# A nanobody interface with a DUF465 domain-containing protein

The target is a DUF465 domain-containing protein from Gammaproteobacteria.

Target sequence: MLGENHLLTTDFPEFKEMIQTLCEQDNQFKQENSRYSLLDKEIRELELSNTPISDDEMHKLKHDRSVLKDALYARLKQMPA

Starting nanobody (VHH), numbered sequentially along the chain: QVQLQESGGGSVQAGGSLRLSCVASGSIGSISFMDWYRQAPGKQRELVAGIARYGNTLYGDFVKGRFTISRDNAKNTVYLQMDSLKPEDTAVYYCAAIEPLTSPRPLSYWGHGTQVTVSS

Every structure and effect described here comes from computational prediction, not from measurement.

## CDR2 and CDR3 along the target helices

According to the prediction, Gly55Pro makes the starting nanobody worse at holding the target. Gly55, in CDR2, forms a backbone hydrogen bond with target Glu42, whereas the proline variant cannot be placed reliably on the target. Proline has no amide hydrogen to donate and restricts the backbone far more than glycine, so it may disturb the turn that faces this glutamate. The starting sequence remains the baseline.

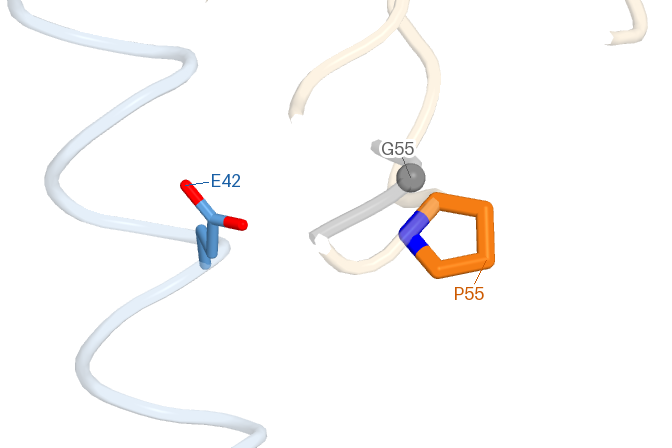
Gly55Pro is shown with target Glu42, with the old side chain in gray, the new one in orange and the target in blue. In every panel, a dashed line is a polar contact in that particular model; a bond that most other predictions lack is treated as absent in the text.

Asn56Val + Pro104Gly likely makes the nanobody a tighter binder than the baseline. In CDR2, Asn56 lies against target Lys41 and Glu42, and valine keeps both contacts while adding target Glu45. Although charged at their tips, these residues have hydrocarbon stems that can suit a small nonpolar neighbor. In CDR3, Pro104 has no consistent partner, and glycine only grazes target Val67.

Elsewhere, binder Arg53 loses its backbone hydrogen bond to target Glu42, and binder Leu58 leaves target Ser34. The wider packing of the valine is a plausible source of the gain, but a more flexible CDR3 could also contribute. Both mutations are carried forward as the new baseline.

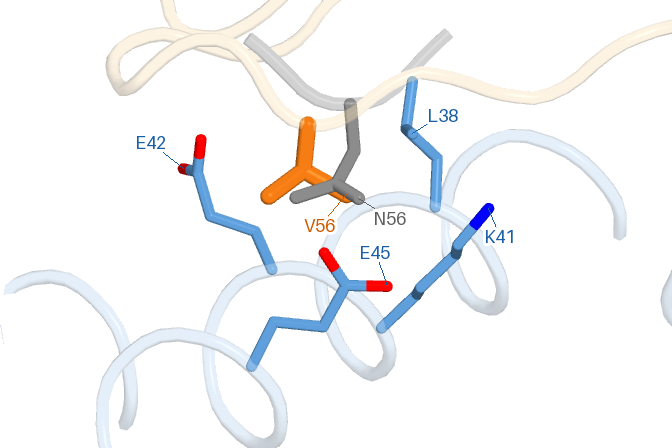
Asn56Val is shown with target Leu38, Lys41, Glu42 and Glu45.

For Thr57Ser + Ile98Val, the computed outcome is essentially no change in engagement of the target. Binder position 57 bonds to target Lys41 through its backbone, which serine does just as threonine does. In CDR3, valine rests against target Arg35 like the isoleucine it replaces, and binder Pro100 picks up a contact with target Val67. Each mutation removes a single carbon and preserves the existing interaction, which probably explains the tolerance. Neither is kept.

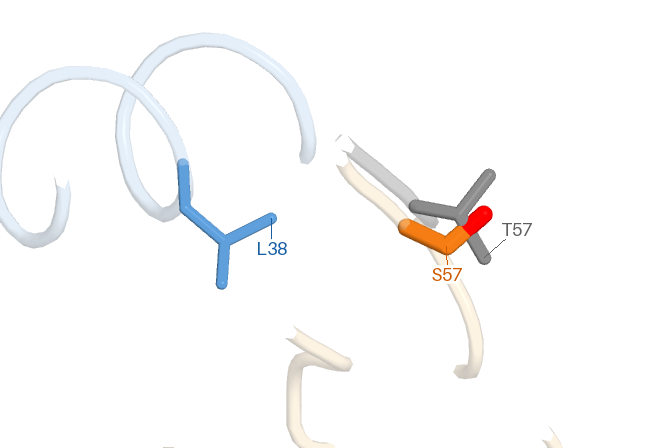
Thr57Ser is shown with target Leu38.

Put simply, Pro106Trp is predicted to leave the nanobody sticking to the target about as before. Pro106, in CDR3, contacts target Leu68, and the much larger tryptophan reaches target Glu32 and Arg35 as well. An indole ring can stack favorably against arginine, but here the added contacts bring no evident benefit, for reasons they do not reveal. The baseline retains proline.

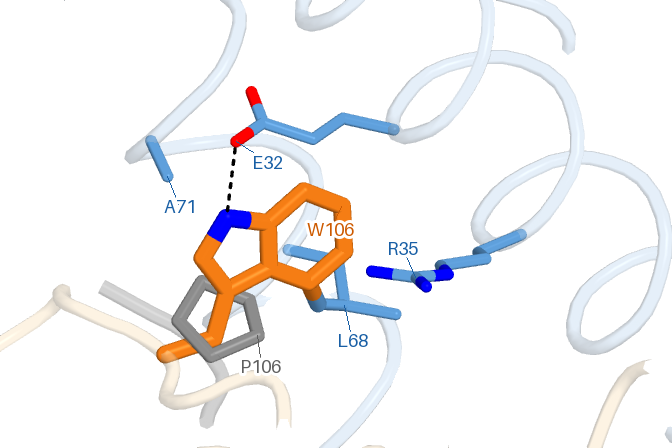
Pro106Trp is shown with target Glu32, Arg35, Leu68 and Ala71.

## Contacts around target Glu42 and Arg35

For Tyr54Val + Leu58Val, the predicted binding outlook is strongly negative. Tyr54, in CDR2, makes a backbone hydrogen bond to target Glu42 and nestles against that residue and target Leu46, Ile53 and Leu61. Binder Leu58 touches target Met1 and Leu38. With valine at both positions, no reliable binding arrangement emerges. A short, branched side chain probably cannot span the hydrophobic patch that the tyrosine covers, although the share of each mutation in the loss is unknown. The pair is dropped.

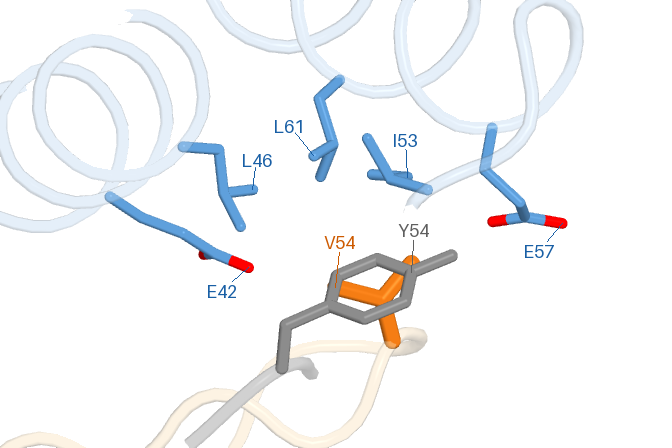
Tyr54Val is shown with target Glu42, Leu46, Ile53, Glu57 and Leu61.

Ser108Ile, according to the prediction, makes the binder no better or worse at holding the target. The CDR3 serine forms a hydrogen bond with target Arg35, and isoleucine replaces it with packing against the same residue. Arginine offers both a polar head and an aliphatic stem, so one interaction may roughly compensate for the other. Serine stays in the baseline.

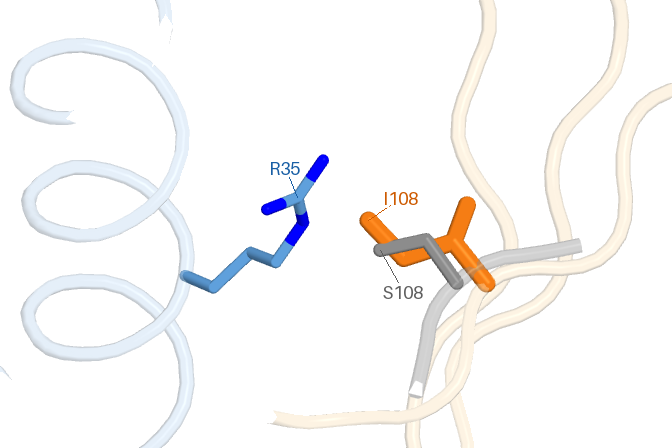
Ser108Ile is shown with target Arg35.

Tyr54Glu likely makes the nanobody a far looser binder than the baseline. In place of the tyrosine's fit against target Glu42, Leu46, Ile53 and Leu61, the prediction finds no dependable placement. Glutamate removes the aromatic ring and would bring a negative charge to a largely nonpolar patch bordered by target Glu42 and Glu57. Lost packing and charge repulsion are both reasonable explanations. This single mutation shows that position 54 is sensitive in its own right, and it is not kept.

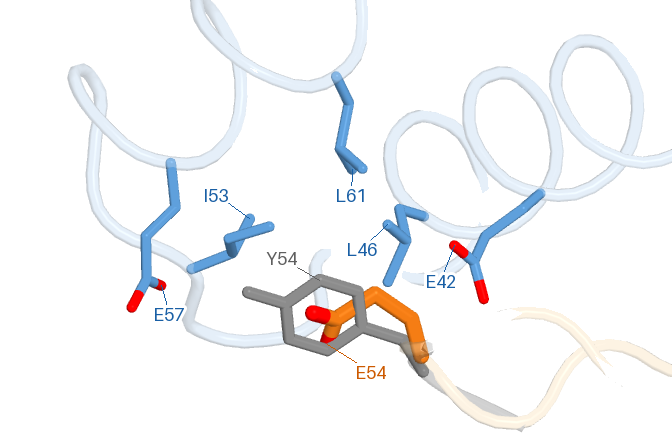
Tyr54Glu, laid onto the pose of the earlier design, is shown with target Glu42, Leu46, Ile53, Glu57 and Leu61.

## The surfaces near target Asp64 and Leu38

The expected outcome of Pro100Phe is an improvement in engagement of the target. In this comparison the CDR3 proline lies against target Asp64 alone, while phenylalanine extends to target Leu68 too. A flat, nonpolar ring is a good partner for a leucine exposed on a helix, and better coverage of that surface may account for the gain. The surroundings also adjust: binder Phe33 gives up its contact with target Leu68, and framework Gln44 gains a hydrogen bond to the backbone of target Glu24. Pro100Phe joins the baseline.

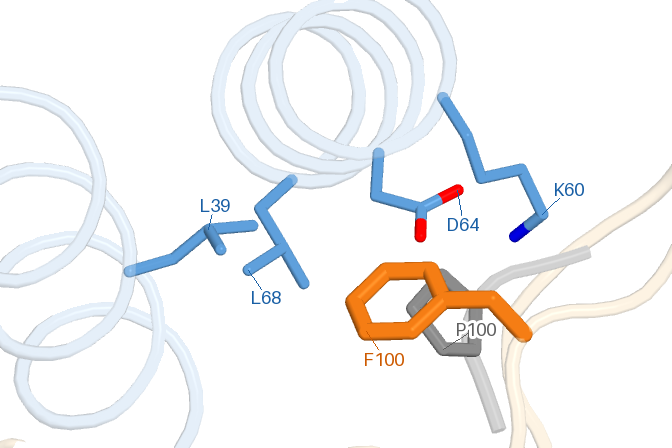
Pro100Phe is shown with target Leu39, Lys60, Asp64 and Leu68.

In simple terms, Gly50Pro + Thr102Lys is predicted to make the nanobody stick less tightly. In CDR2, proline turns the glycine's marginal contact with target Leu38 into firmer packing. In CDR3, position 102 only brushes target His63 with either side chain.

Framework Tyr37 gains hydrogen bonds to target Gln31 and Arg35, but other polar links disappear. Binder Gln44 and Ser108 lose their hydrogen bonds to target Glu24 and Arg35, respectively, and binder Arg105 loses a salt bridge with target Glu32. Backbone strain from the proline could underlie this rearrangement, though a role for the lysine cannot be excluded. The baseline is unchanged.

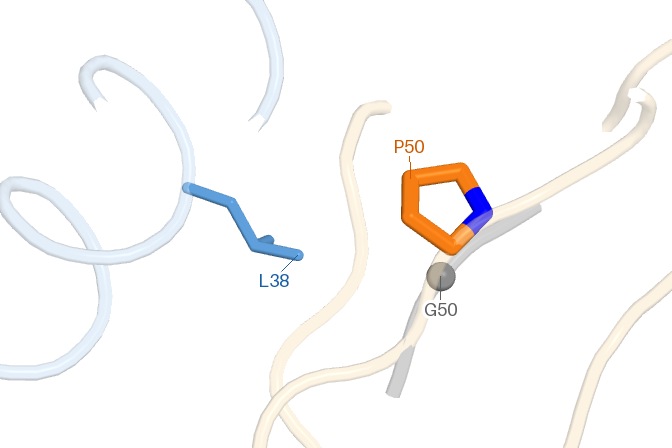
Gly50Pro is shown with target Leu38.

With Ser32Thr + Pro106Gly, the binding outlook is likely negative. In CDR1, threonine converts a faint contact with target Asp64 into a hydrogen bond. Binder Pro106, here resting on target Val67, gives way to a glycine with no lasting target contact. Binder Phe33 and Phe100 gain contacts with target Leu68 and Val67, respectively, while the salt bridge from binder Arg105 to target Glu32 is lost. A looser CDR3 may cost more than the new hydrogen bond provides, but the two effects are not separated. Neither mutation is adopted.

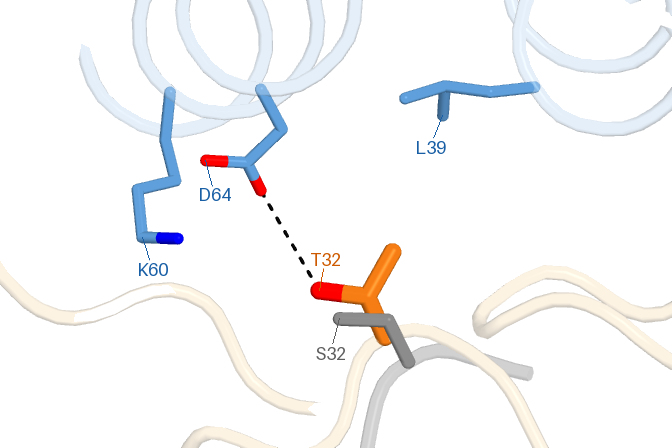
Ser32Thr is shown with target Leu39, Lys60 and Asp64.

## The target's Leu46 patch and Arg35 site

According to the prediction, Tyr54Leu makes the binder much worse at holding the target. Leucine preserves the backbone hydrogen bond to target Glu42 and the packing with target Glu42 and Leu46, but it falls short of target Ile53 and Leu61. Elsewhere, binder Phe100 gains target Val67, and binder Arg105 loses its salt bridge with target Glu32. Hydrophobic character alone therefore seems insufficient at position 54, where the length and flat shape of tyrosine probably matter. The baseline keeps Tyr54.

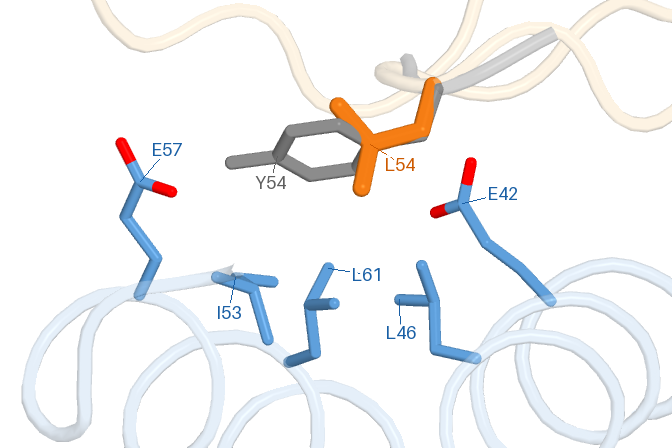
Tyr54Leu is shown with target Glu42, Leu46, Ile53, Glu57 and Leu61.

Relative to the baseline, Tyr54Arg + Phe100Tyr likely gives a looser binder. Arginine reaches target Ile53 and Leu61 and forms a salt bridge with target Glu42, but it lacks the tyrosine's backbone hydrogen bond and its contact with target Leu46. Binder Tyr100 keeps target Asp64 and Leu68 and adds Val67.

The nanobody also shifts on the target. Its Ser32 gains hydrogen bonds to target Lys60 and Asp64, and its Tyr37 to target Arg35. Meanwhile, binder Ala52 lifts away from target Leu38 and Glu42, and binder Gln44 loses its bond to target Glu24. The new polar interactions apparently do not make up for the disturbed CDR2 fit, though neither mutation can be singled out. Both are set aside.

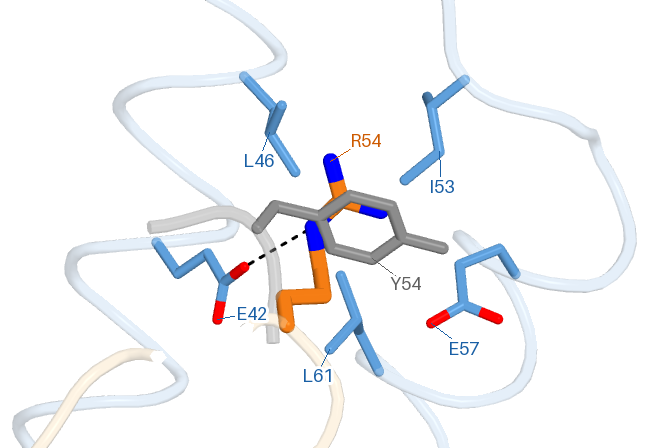
Tyr54Arg is shown with target Glu42, Leu46, Ile53, Glu57 and Leu61.

For Gly29Ser + Asp35Met, the modelled outcome is improved engagement of the target. Both positions are in CDR1, and position 29 has no regular target partner before or after. Binder Asp35 forms a salt bridge with target Arg35, whereas methionine only skims target Arg35 and Leu38. The links from binder Gln44, Tyr54 and Arg105 to target Glu24, Leu61 and Glu32, respectively, also disappear.

The contacts do not explain this gain. One possibility is that partly burying the aspartate costs more than its salt bridge returns, but the serine might instead influence the shape of the loop. Both mutations enter the baseline.

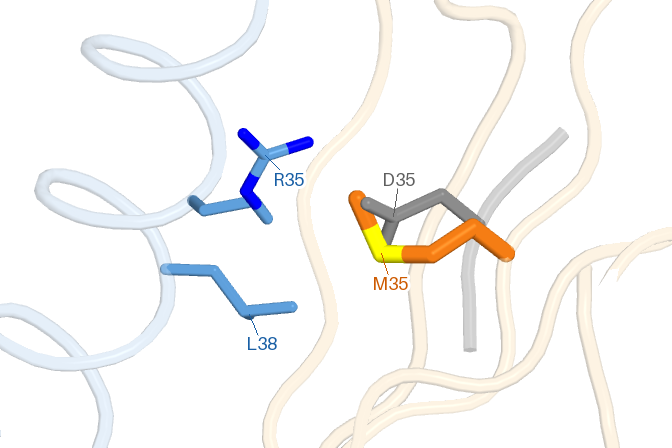
Asp35Met is shown with target Arg35 and Leu38.

## CDR2 against target Leu38

Put simply, Ala52Leu + Arg53Lys is expected to make the nanobody stick far less tightly. Binder Ala52 sits against target Leu38 and Glu42, and leucine adds target Leu39. At binder position 53, the backbone hydrogen bond to target Glu42 is replaced by a lysine salt bridge with target Glu57.

Binder Tyr37 and Gly55 gain hydrogen bonds to target Arg35 and Glu42, respectively, and binder Tyr54 recovers target Leu61. In CDR3, however, Phe100 loses target Leu39 and Pro106 loses target Leu68. Added bulk in CDR2 may compromise the fit of the other loop, although this pair alone cannot establish the cause. The baseline stands.

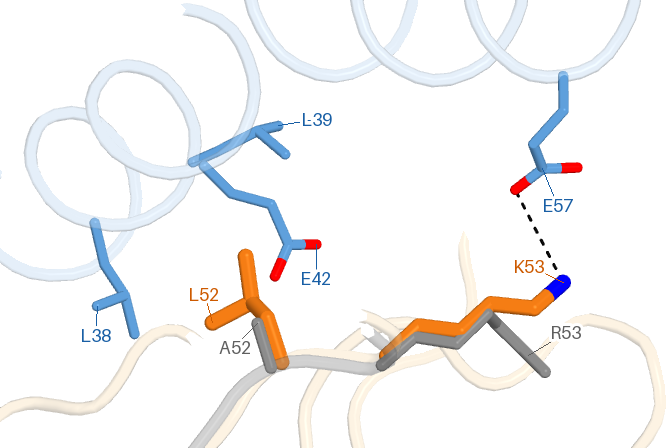
Ala52Leu + Arg53Lys is shown with target Leu38, Leu39, Glu42 and Glu57.

Leu58Val + Phe100Tyr has a sharply negative predicted binding outlook. At binder position 58, valine retains target Leu38 but exchanges target Ser37 for Leu2. Binder Phe100 covers target Leu39, Asp64 and Leu68, of which tyrosine keeps only Asp64. Binder Tyr54 regains target Leu61, a backbone bond to target Glu42 passes from binder Arg53 to Gly55, and framework Gln44 leaves target Asn27.

A hydroxyl may be unwelcome beside the target's leucines, yet Tyr100 does keep target Leu68 when paired with Tyr54Arg. The shorter side chain at position 58 could equally be responsible. Neither mutation is retained.

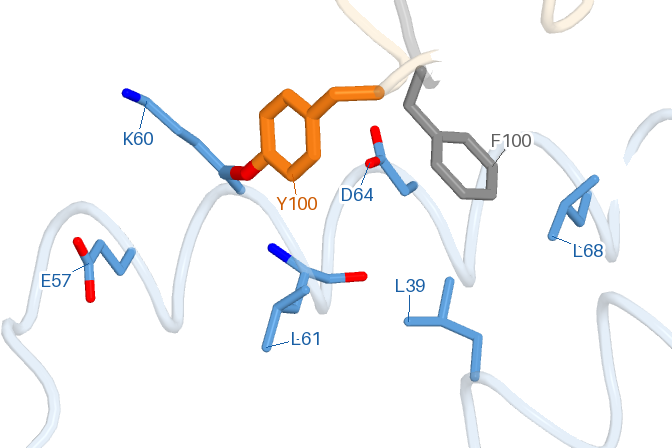
Phe100Tyr is shown with target Leu39, Glu57, Lys60, Leu61, Asp64 and Leu68.

According to the prediction, Ala52Leu alone makes the binder much worse at holding the target. Leucine again adds target Leu39 to the alanine's contacts, and binder Phe100 again loses that same residue. Backbone hydrogen bonding to target Glu42 moves from binder Arg53 to Gly55 and Val56, binder Tyr54 regains target Leu61, and framework Gln44 parts from target Asn27.

The leucine is thus sufficient for a large loss without Arg53Lys. It probably acts as a wedge in a space suited to a methyl group, gaining a contact at the expense of the overall fit. The baseline keeps alanine.

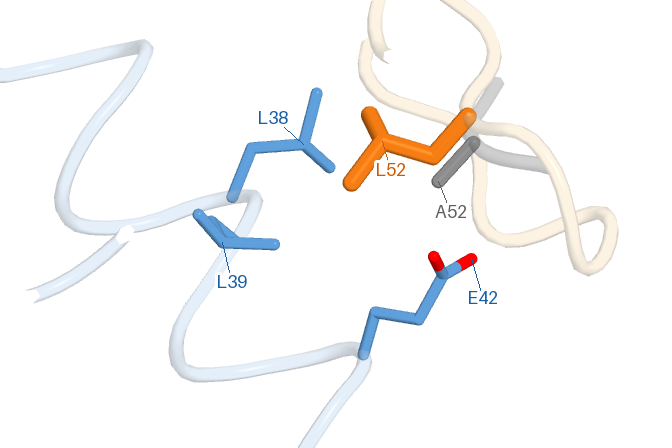
Ala52Leu is shown with target Leu38, Leu39 and Glu42.

## The interface as a whole

The best design carries Gly29Ser + Asp35Met + Asn56Val + Pro100Phe + Pro104Gly. It is predicted to engage the target far better than the starting nanobody, with moderate confidence in the modelled interface.

Final sequence: QVQLQESGGGSVQAGGSLRLSCVASGSISSISFMMWYRQAPGKQRELVAGIARYGVTLYGDFVKGRFTISRDNAKNTVYLQMDSLKPEDTAVYYCAAIEFLTSGRPLSYWGHGTQVTVSS

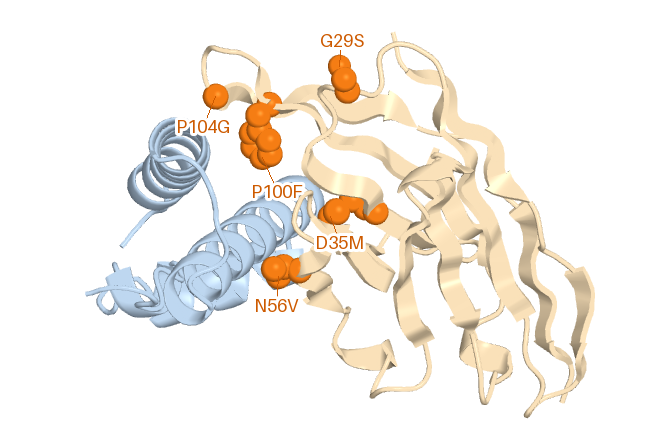
The final complex is shown with the target in pale blue, the binder in pale orange and the side chains that differ from the start as orange spheres.

The predictions favor a CDR2 that fits closely around target Glu42 and bonds to it through the backbone. Within that loop, they favor a small alanine at position 52, glycine over proline at 55, and tyrosine at 54, which in the final model covers target Leu46 and Ile53 and forms a hydrogen bond with target Glu57. In CDR3, they favor phenylalanine at position 100, against target Leu39, Asp64 and Leu68. Binder Phe33, Leu58 and Ile98 supply further nonpolar contact along the target helix bearing Arg35 and Leu38. Binder Val56 and Met35 belong to favorable variants, but they share the credit with Gly104 and Ser29, respectively.

The clearest changes to avoid are a bulky leucine at binder position 52, a shorter aliphatic or acidic residue at 54, and proline at 55. Leu58Val and Phe100Tyr warrant caution, although each appears only alongside another mutation. Binder positions 57, 98 and 108 tolerate the substitutions examined, and 106 accepts tryptophan. Overall, the predictions favor well-fitted aromatic side chains on the target's exposed hydrophobic patches over the simple addition of contacts, hydrogen bonds or salt bridges.